The starting design is an antibody Fv that sits against the β-strands of its target, a DUF6984 domain-containing protein from Gammaproteobacteria. The VH loops make most of the contacts, with a small contribution from VL.

Target sequence: MRSPSSKEVQILSLLLKKAGLDFCATTLEVEPMNDGRMGSLKIGKNHELRSFGSQVAEEQYTDNDGVPFIASLYLDKEGMPYELDIWKVDFSETEVLNGNS

Starting design: VH: EVQLVESGGALVQPGRSLRLSCAASGFEIILYDMHWVRQAPGKGLEWVSGIDGLGTTIGYADSVKGRFTISRDNAKNSLYLQVNSLRAEDTALYYCVKGSPYRPSGGPRYYRLDYWGQGTLVTVSS VL: DIVMTQFPLSLPVTPGEPASISCRSSQSLLYSDGNNFLDWYLQKPGQSPQLLIYLASNRFSGVPDRFSGSGSGTDFTLKISRVEAEDVGVYYCMQNLELYTFGQGTRLEIK

This is the structural model for those sequences.
């Protein structure tokens, strides 16, 4: 687990605000998912013991290569942040999340 | 706000063709699977066709294969259904539907049919 | 092809009482990750369908907590803990494991 990067904090903060959730993105613990470097994250401890509950927010972005992606915030069944899902339309690496800031 | 506005439905004779259109606003359709679902008068829902964001994966119900063609124009934010060789059993209200992707825990990607237009009516009658 | 069958097709209810709608699939909808590819929709009179429940048990945004979904594999249930007048309409289950297939619908009416 690690702290979110600056760009990850920007995306997570927007999604938390859209969901009306009172979590601070900088205090979340994250771990990259094996998704071809699209940038999806597991959020919080004991992820394998927790289950997907709901999607509570999403936002559309355009990556540096001009290809759009969706960022979505998932909660577990207890209502705690669970995953950030990044879905890029061509499944390529998300440059804005894997490059220098 | 998300809006889907269908058009092109009409009263036509069997064997004729129509082109149904769906204008989307409030989101970029390239990011979503788009679908047509129909409902015959007084009947249930039937999925007709779906197309992915890049137009590389297309599905059809067996009842319409070879007669219907789904397409999208992402620059115009629009979805289309070419309906050929129309039959009486194609009489229905045709909904444009947004398929929102999600993939919990890195598993398979699902699509929720989470926003539906008001539909455009196709009536096939002699 | 996956066939979806709903029971009952017509469901008269007294306001304030619970209601239960069953849905059966011809094949298991349970995926290896533990999720069931089964959604529920409500079509209110004169309206387009609206999503209620996805993945068998997850309420969609804005859906009241009196609605709940349960079941796994081939047998699924939608429950309304206390029916209100605004709940009238036709309820559909839908599988999305292999393309999309709807049940026949269950018409819920106030008696």
């Amino acid at each position: 687990m690690r702290s979110p990067s600056s760009k990850e904090v920007q995306i997570l903060s927007l999604l938390l605000k859209k969901a009306g959730l009172d979590f601070c993105a900088t205090t979340l613990e994250v771990e990259p998912m094996n998704d071809g470097r699209m940038g999806s994250l597991k959020i919080g401890k004991n992820h394998e013991l927790r289950s997907f509950g709901s999607q509570v927010a999403e936002e559309q972005y355009t990556d540096n290569d001009g290809v759009p992606f969706i960022a979505s915030l998932y909660l577990d069944k207890e209502g705690m942040p669970y995953e950030l899902d990044i879905w890029k339309v061509d499944f390529s690496e998300t440059e804005v999340l894997n490059g220098n800031s | 706000e998300v809006q889907l506005v269908e058009s092109g439905g009409a009263l036509v004779q069997p064997g004729r063709s129509l082109r149904l259109s769906c204008a989307a606003s409030g989101f970029e359709i390239i990011l979503y699977d788009m679908h047509w679902v129909r409902q015959a008068p007084g009947k249930g829902l039937e999925w007709v066709s779906g197309i992915d964001g890049l137009g590389t994966t297309i599905g059809y119900a067996d009842s319409v294969k070879g007669r219907f063609t789904i397409s999208r124009d992402n620059a115009k934010n629009s979805l289309y259904l070419q309906v050929n060789s129309l039959r009486a059993e194609d009489t229905a209200l045709y909904y444009c539907v947004k398929g929102s992707p999600y993939r919990p825990s890195g598993g398979p990607r699902y699509y929720r049919l989470d926003y539906w237009g008001q539909g455009t009516l196709v009536t096939v009658s002699s | 092809d996956i066939v979806m069958t709903q029971f009952p097709l017509s469901l008269p209810v007294t306001p304030g009482e619970p209601a239960s709608i069953s849905c059966r699939s011809s094949q298991s909808l349970l995926y290896s990750d533990g999720n069931n590819f089964l959604d529920w929709y409500l079509q209110k009179p004169g309206q387009s369908p609206q999503l209620l429940i996805y993945l068998a048990s997850n309420r969609f945004s804005g859906v009241p907590d009196r609605f709940s979904g349960s079941g796994s594999g081939t047998d699924f249930t939608l429950k309304i803990s206390r029916v209100e007048a605004e709940d009238v309409g036709v309820y559909y289950c839908m599988q999305n494991l292999e393309l999309y297939t709807f049940g026949q619908g269950t018409r819920l009416e106030i008696k």

Residues are numbered sequentially along each chain, not by an antibody scheme. In CDR-H1, VH Leu31 and Tyr32 cover the area around target Gln60 and Ile70. CDR-H3 spans the target's aromatic Phe52, Tyr74 and Trp87 and acidic Glu83 and Asp85, while VL meets target Phe52 and Gln55. All structures and outcomes here are computed, and none has been tested in the lab. Each variant is compared with the template, the best design up to that point.

## Variant 1: VH p.Pro104Arg

VH Pro104, in CDR-H3, rests against target Phe52. With arginine in its place, predicted affinity decreases. The arginine lies against target Trp87 instead, and neighboring VH Ser105 loses its hydrogen bonds to target Tyr82 and Glu83. On this template, the new contact apparently does not repay those losses.

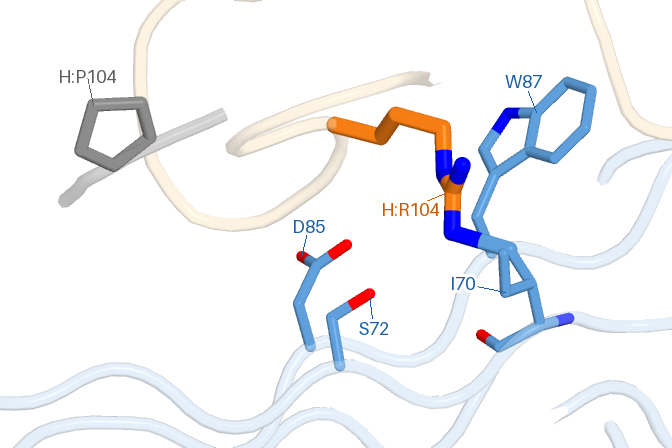
VH p.Pro104Arg with the old binder laid onto the new pose, showing the old side chain in gray, the new one in orange, and target Ile70, Ser72, Asp85 and Trp87 in blue. Each close-up shows one of several predicted models, with close polar atoms joined by dashes; the description keeps to bonds found in a majority of the models.

## Variant 2: VH p.Leu31Gln

Glutamine replaces VH Leu31, which nestles among target Gln60, Pro68, Phe69 and Ile70. The calculation disfavors the change. The variant cannot be placed reliably, so its contacts offer no explanation, though a polar amide may be a poor match for this largely nonpolar patch.

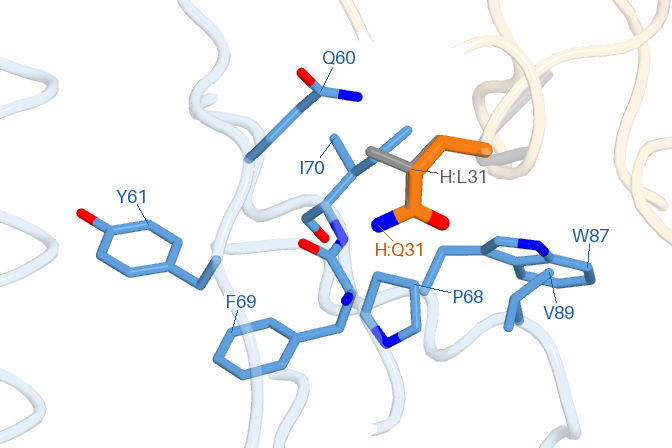
VH p.Leu31Gln near target Gln60, Pro68, Phe69 and Ile70.

## Variant 3: VH p.Pro104Thr

The proline beside target Phe52 now becomes threonine, a small, branched, polar residue. This variant is inferior by the score. Threonine only grazes Phe52, VL Tyr54 loses contact with that ring, and VH Ser105 again gives up its hydrogen bonds. There are gains, including a salt bridge from VH Arg103 to target Glu83, but they seem not to make up the difference.

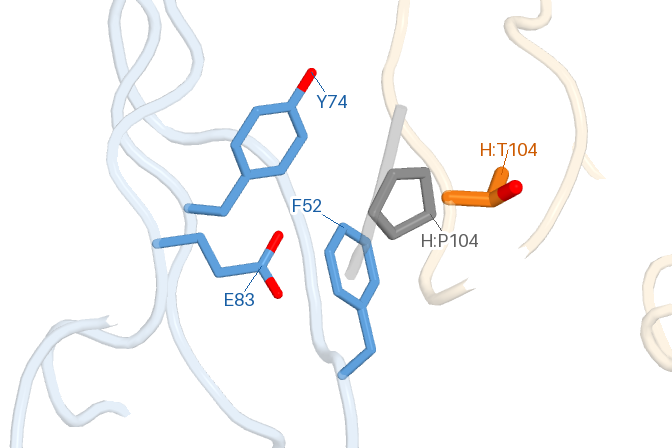
VH p.Pro104Thr with target Phe52, Tyr74 and Glu83.

## Variant 4: VH p.Glu28Leu

VH Glu28, in CDR-H1, makes a backbone hydrogen bond to target Gln60. When it becomes leucine, predicted affinity increases, and this variant becomes the template. The hydrogen bond survives, and the new side chain leans against target Pro68. The likely benefit is nonpolar contact with the proline ring, which a charged glutamate is poorly suited to provide.

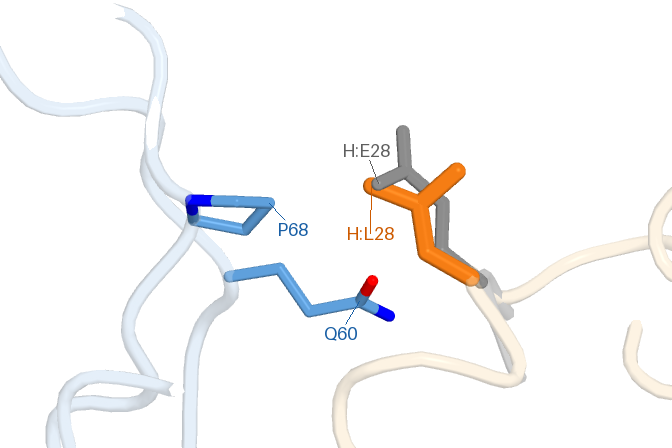
VH p.Glu28Leu with target Gln60 and Pro68.

## Variant 5: VH p.Leu31Ile

In the new template, VH Leu31 touches target Val89 as well as Gln60, Pro68, Phe69 and Ile70. Swapping it for its isomer, isoleucine, is disfavored by the calculation. Isoleucine keeps Gln60, Ile70 and Val89 but misses Pro68 and Phe69. Both residues are hydrophobic, so shape probably matters: isoleucine branches closer to the backbone and covers the patch differently.

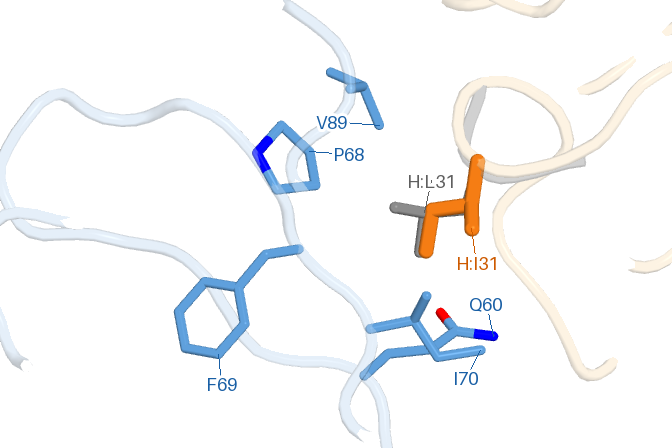
VH p.Leu31Ile among target Gln60, Pro68, Phe69, Ile70 and Val89.

## Variant 6: VL p.Tyr54Phe

The framework residue VL Tyr54 forms a hydrogen bond with the backbone of target Gln55. Changing it to phenylalanine removes only the hydroxyl, and predicted affinity decreases. The remaining ring makes no lasting contact with the target, which suggests that the hydroxyl is what ties this position to the interface.

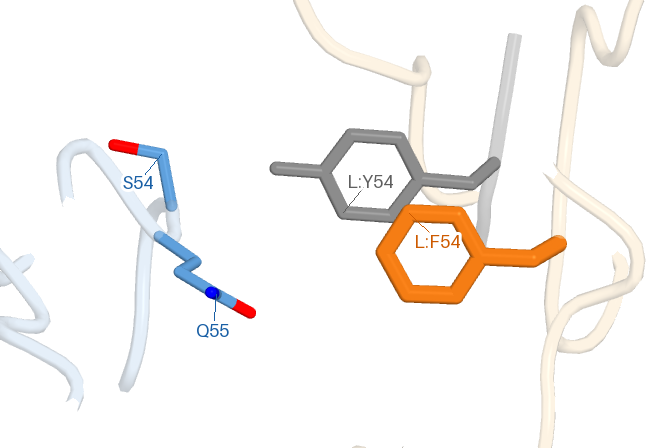
VL p.Tyr54Phe beside target Ser54 and Gln55.

## Variant 7: VH p.Leu54Phe

Phenylalanine replaces VH Leu54, a CDR-H2 residue that touches Val89 in a target loop. The result is inferior by the score. The ring keeps Val89 and also reaches target Asp90, so the contacts alone do not explain the outcome. Touching more of the target does not guarantee a better fit.

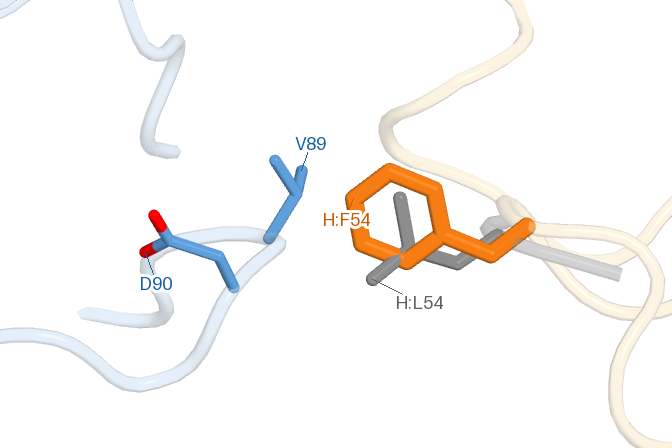
VH p.Leu54Phe with target Val89 and Asp90.

## Variant 8: VH p.Ile30His

VH Ile30, in CDR-H1, also lies against target Val89. The calculation disfavors histidine here. The new side chain meets target Pro68 instead. Farther off, VH Arg103 gains a hydrogen bond to target Ser40, and VH Tyr102 loses target Phe52. Giving up those nonpolar contacts may cost more than the replacements return.

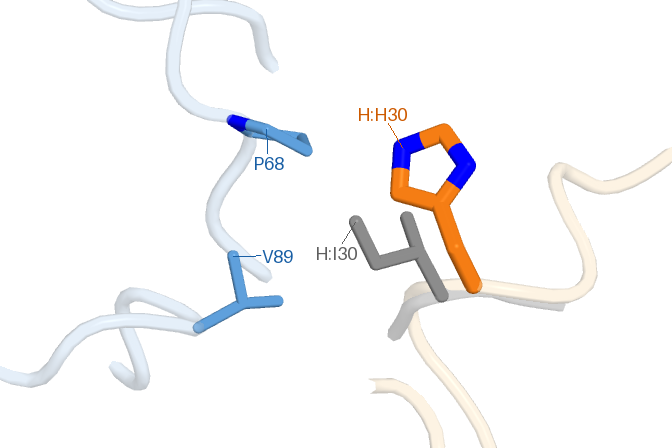
VH p.Ile30His with target Pro68 and Val89.

## Variant 9: VH p.Leu31Met

Unbranched methionine takes the place of VH Leu31 in the patch formed by target Gln60, Pro68, Phe69, Ile70 and Val89. Predicted affinity decreases sharply. Only the Gln60 contact disappears, which hardly accounts for so large a drop. Perhaps the more flexible chain fills the space less snugly than leucine does.

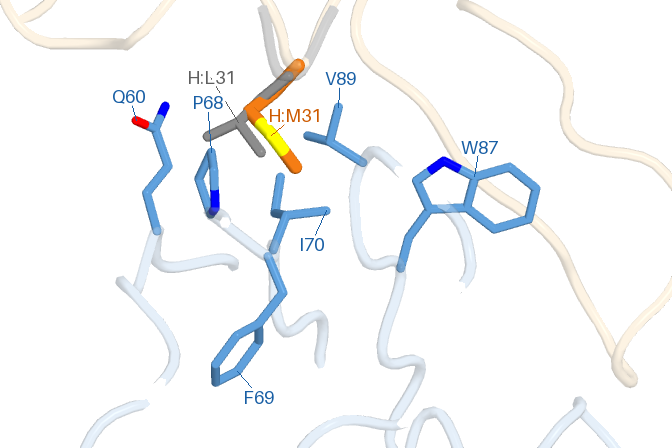
VH p.Leu31Met among target Gln60, Pro68, Phe69, Ile70, Trp87 and Val89.

## Variant 10: VH p.Arg109Met

VH Arg109, in CDR-H3, forms a salt bridge with target Asp85 and lies along Trp87. The methionine variant is inferior by the score. It preserves the Trp87 contact, and VH Arg103 gains a hydrogen bond to the backbone of target Ile86, but the salt bridge is gone. Methionine seems able to mimic arginine's nonpolar stem while leaving the work of its charged tip undone.

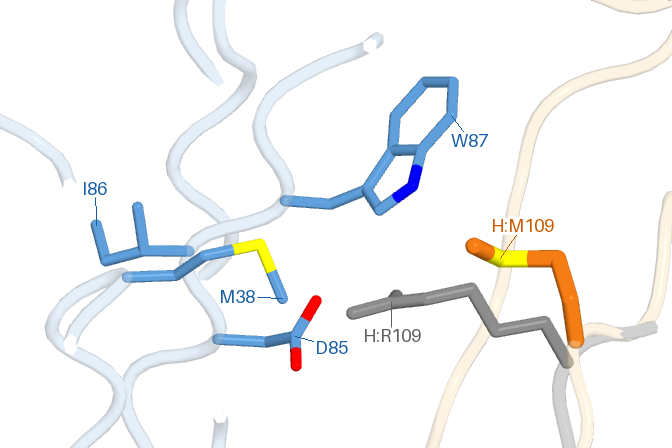
VH p.Arg109Met with target Met38, Asp85, Ile86 and Trp87.

## Variant 11: VH p.Gly26Gln

Glutamine replaces VH Gly26, a CDR-H1 residue that just brushes target Gln60. Predicted affinity is essentially unchanged, and the template keeps its glycine. Glutamine makes the same glancing contact, so this position is probably too peripheral for the added side chain to matter much.

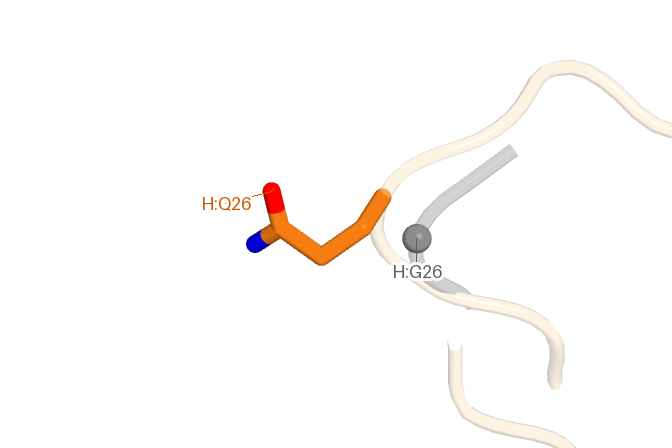
VH p.Gly26Gln, with no target residue close enough to be drawn.

## Variant 12: VH p.Arg109Phe

VH Arg109, the partner of target Asp85 and Trp87, now becomes phenylalanine. The calculation strongly disfavors it. The ring meets target Trp87 and Phe91 but cannot form a salt bridge with Asp85. As with methionine, the missing charge is a likely cause, and a rigid ring may be harder still to accommodate.

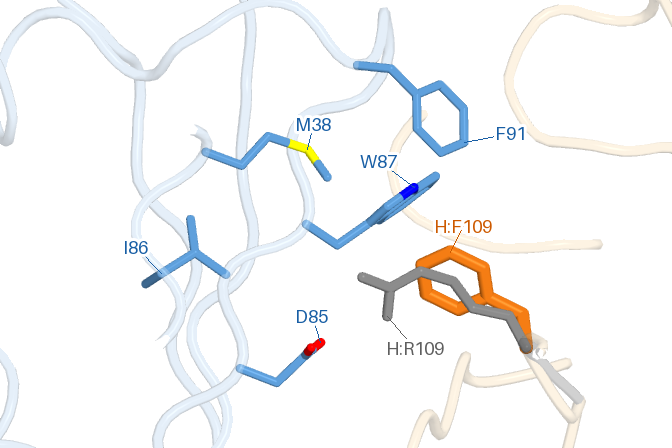
VH p.Arg109Phe near target Asp85, Trp87 and Phe91.

## Variant 13: VH p.Tyr32Ile

VH Tyr32 hydrogen-bonds to target Glu58 and rests on Ile70. With isoleucine there, the design is far inferior by the score. The shorter side chain only skims target Gln60 and Ile70, and VH Tyr102 loses its contact with target Phe52. The position appears to depend on tyrosine's reach and its ability to donate a hydrogen bond.

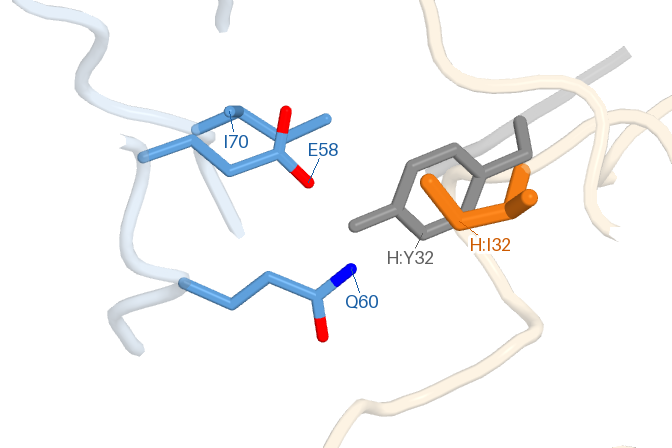
VH p.Tyr32Ile with target Glu58, Gln60 and Ile70.

## Variant 14: VH p.Tyr32Asp

The same tyrosine, in contact with target Glu58 and Ile70, is changed to aspartate. Predicted affinity decreases greatly. The modelled arrangement is too uncertain for its contacts to be read. A plausible reason is that aspartate, like isoleucine, is short and lacks a donor for Glu58, whose negative charge could also repel it.

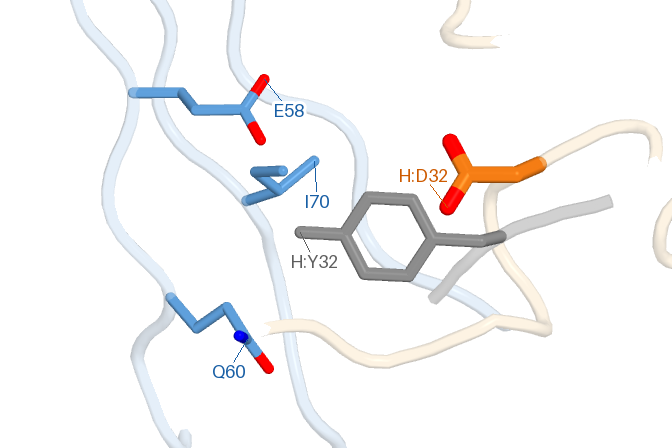
VH p.Tyr32Asp with target Glu58, Gln60 and Ile70.

## Variant 15: VH p.Pro104Arg

Arginine again replaces VH Pro104, which still rests against target Phe52 in the current template. The calculation favors the mutation, and it joins VH Leu28 in the new template.

The binder shifts on the target. VH Arg104 lies against target Ile70 and Trp87 and takes over the backbone hydrogen bond to target Tyr74 from VH Arg103, which now touches target Phe52. VH Tyr102 gains a hydrogen bond to the backbone of target Gly53, and VH Leu28 settles against target Gln60. In exchange, VH Tyr32 leaves target Ile70 and VH Arg109 leaves target Trp87.

This sequence differs from variant 1 only at VH position 28. Leucine there may support a pose in which the long arginine fits well, so that the value of one mutation depends on another in a different loop.

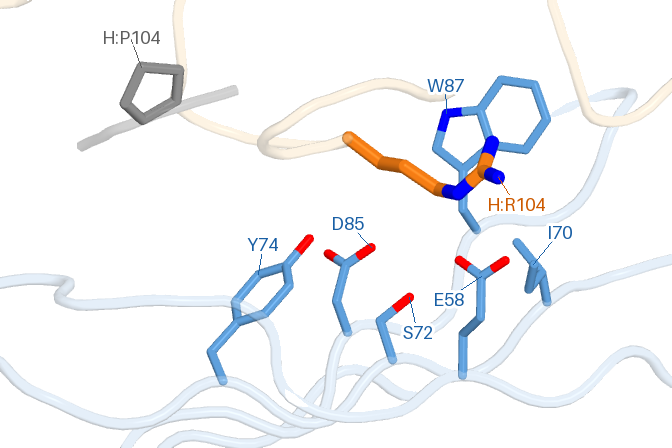
VH p.Pro104Arg with the old binder laid onto the new pose, near target Glu58, Ile70, Tyr74, Asp85 and Trp87.

## Variant 16: VH p.Gly106Tyr

VH Gly106, in CDR-H3, has no consistent contact with the target. Replacing it with tyrosine gives a design that is superior by the score, and the mutation is carried forward. The ring reaches Met33 in a target loop. Aromatic rings generally pair well with methionine, and this added contact probably accounts for the gain.

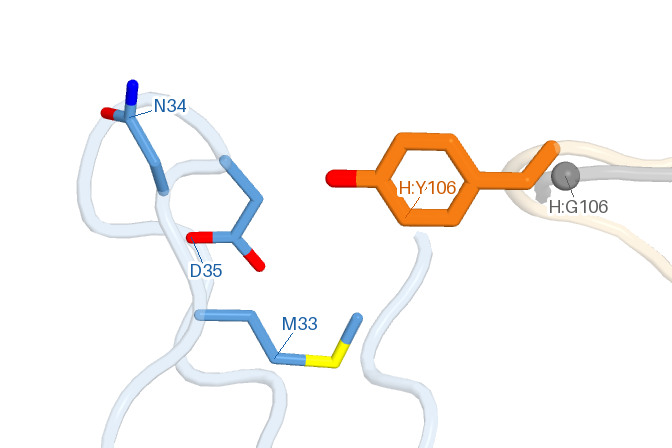
VH p.Gly106Tyr with target Met33, Asn34 and Asp35.

## Variant 17: VH p.Arg104Val

Valine replaces VH Arg104, which touches target Ile70 and Trp87 and makes a backbone hydrogen bond to Tyr74. Predicted affinity decreases steeply, so arginine stays. Valine makes only faint contact with target Phe52, and the binder shifts again. VH Tyr32 regains target Ile70, and VH Arg103 bonds to target Tyr74 and Asp85. However, VH Leu28 and Ile30 lose their packing against target Gln60 and Pro68, respectively, and VH Ser105 loses a hydrogen bond to Asp85. Valine is probably too short to sustain the pose that arginine adopts.

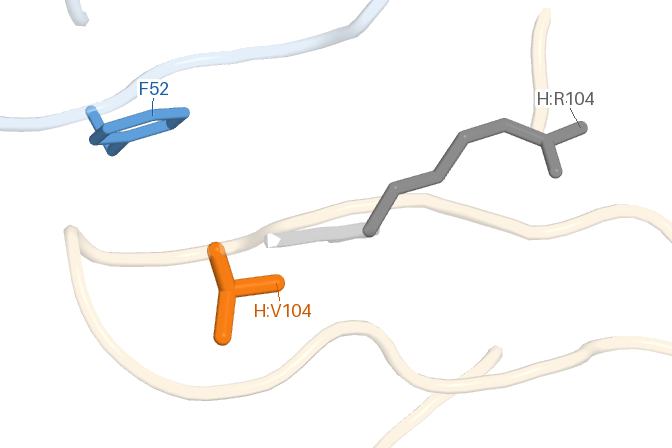
VH p.Arg104Val with the old binder laid onto the new pose, beside target Phe52.

## The final design

The best design is variant 16, which carries VH p.Glu28Leu, p.Pro104Arg and p.Gly106Tyr. It is far superior to the starting design by the score, and its interface is predicted with confidence.

Final design: VH: EVQLVESGGALVQPGRSLRLSCAASGFLIILYDMHWVRQAPGKGLEWVSGIDGLGTTIGYADSVKGRFTISRDNAKNSLYLQVNSLRAEDTALYYCVKGSPYRRSYGPRYYRLDYWGQGTLVTVSS VL: DIVMTQFPLSLPVTPGEPASISCRSSQSLLYSDGNNFLDWYLQKPGQSPQLLIYLASNRFSGVPDRFSGSGSGTDFTLKISRVEAEDVGVYYCMQNLELYTFGQGTRLEIK

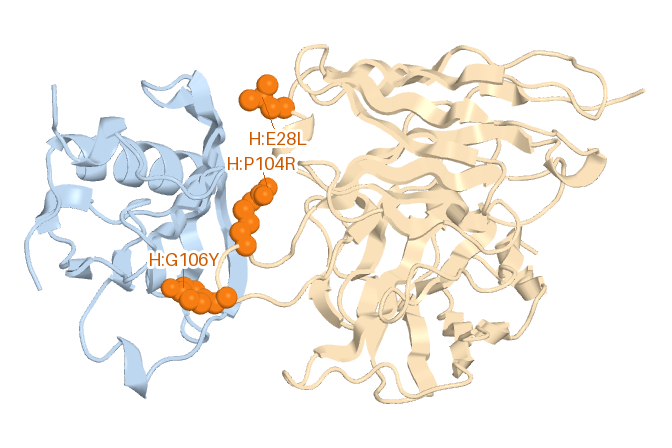
The whole final complex, with the target in pale blue, the binder in pale orange, and the side chains that differ from the start as orange spheres.

## What this target wants

The predictions favor a hydrophobic CDR-H1 over target Pro68, Ile70 and Val89, with leucine at VH 28, isoleucine at VH 30 and leucine at VH 31. Shape appears to count as much as chemistry, since even isoleucine and methionine are disfavored at VH 31. Nearby, the calculation prefers tyrosine at VH 32 to hydrogen-bond with target Glu58, and leucine over phenylalanine at VH 54.

In CDR-H3, the favored design meets an aromatic and acidic surface with tyrosines and arginines. VH Tyr102 and Arg103 cover target Phe52, while VH Arg103 and Ser105 engage target Glu83 and Asp85, respectively. Tyrosine at VH 106 extends the interface to target Met33. Arginine at VH 104 spans target Ile70 and Trp87, though it is favored only once VH Leu28 is present.

The predictions argue against polar replacements at VH 30 and 31, short side chains at VH 32, and small branched ones at VH 104. They also favor keeping the charge of VH Arg109 and the hydroxyl of VL Tyr54, although both results come from before the shift in pose, and neither residue is among the final design's main contacts.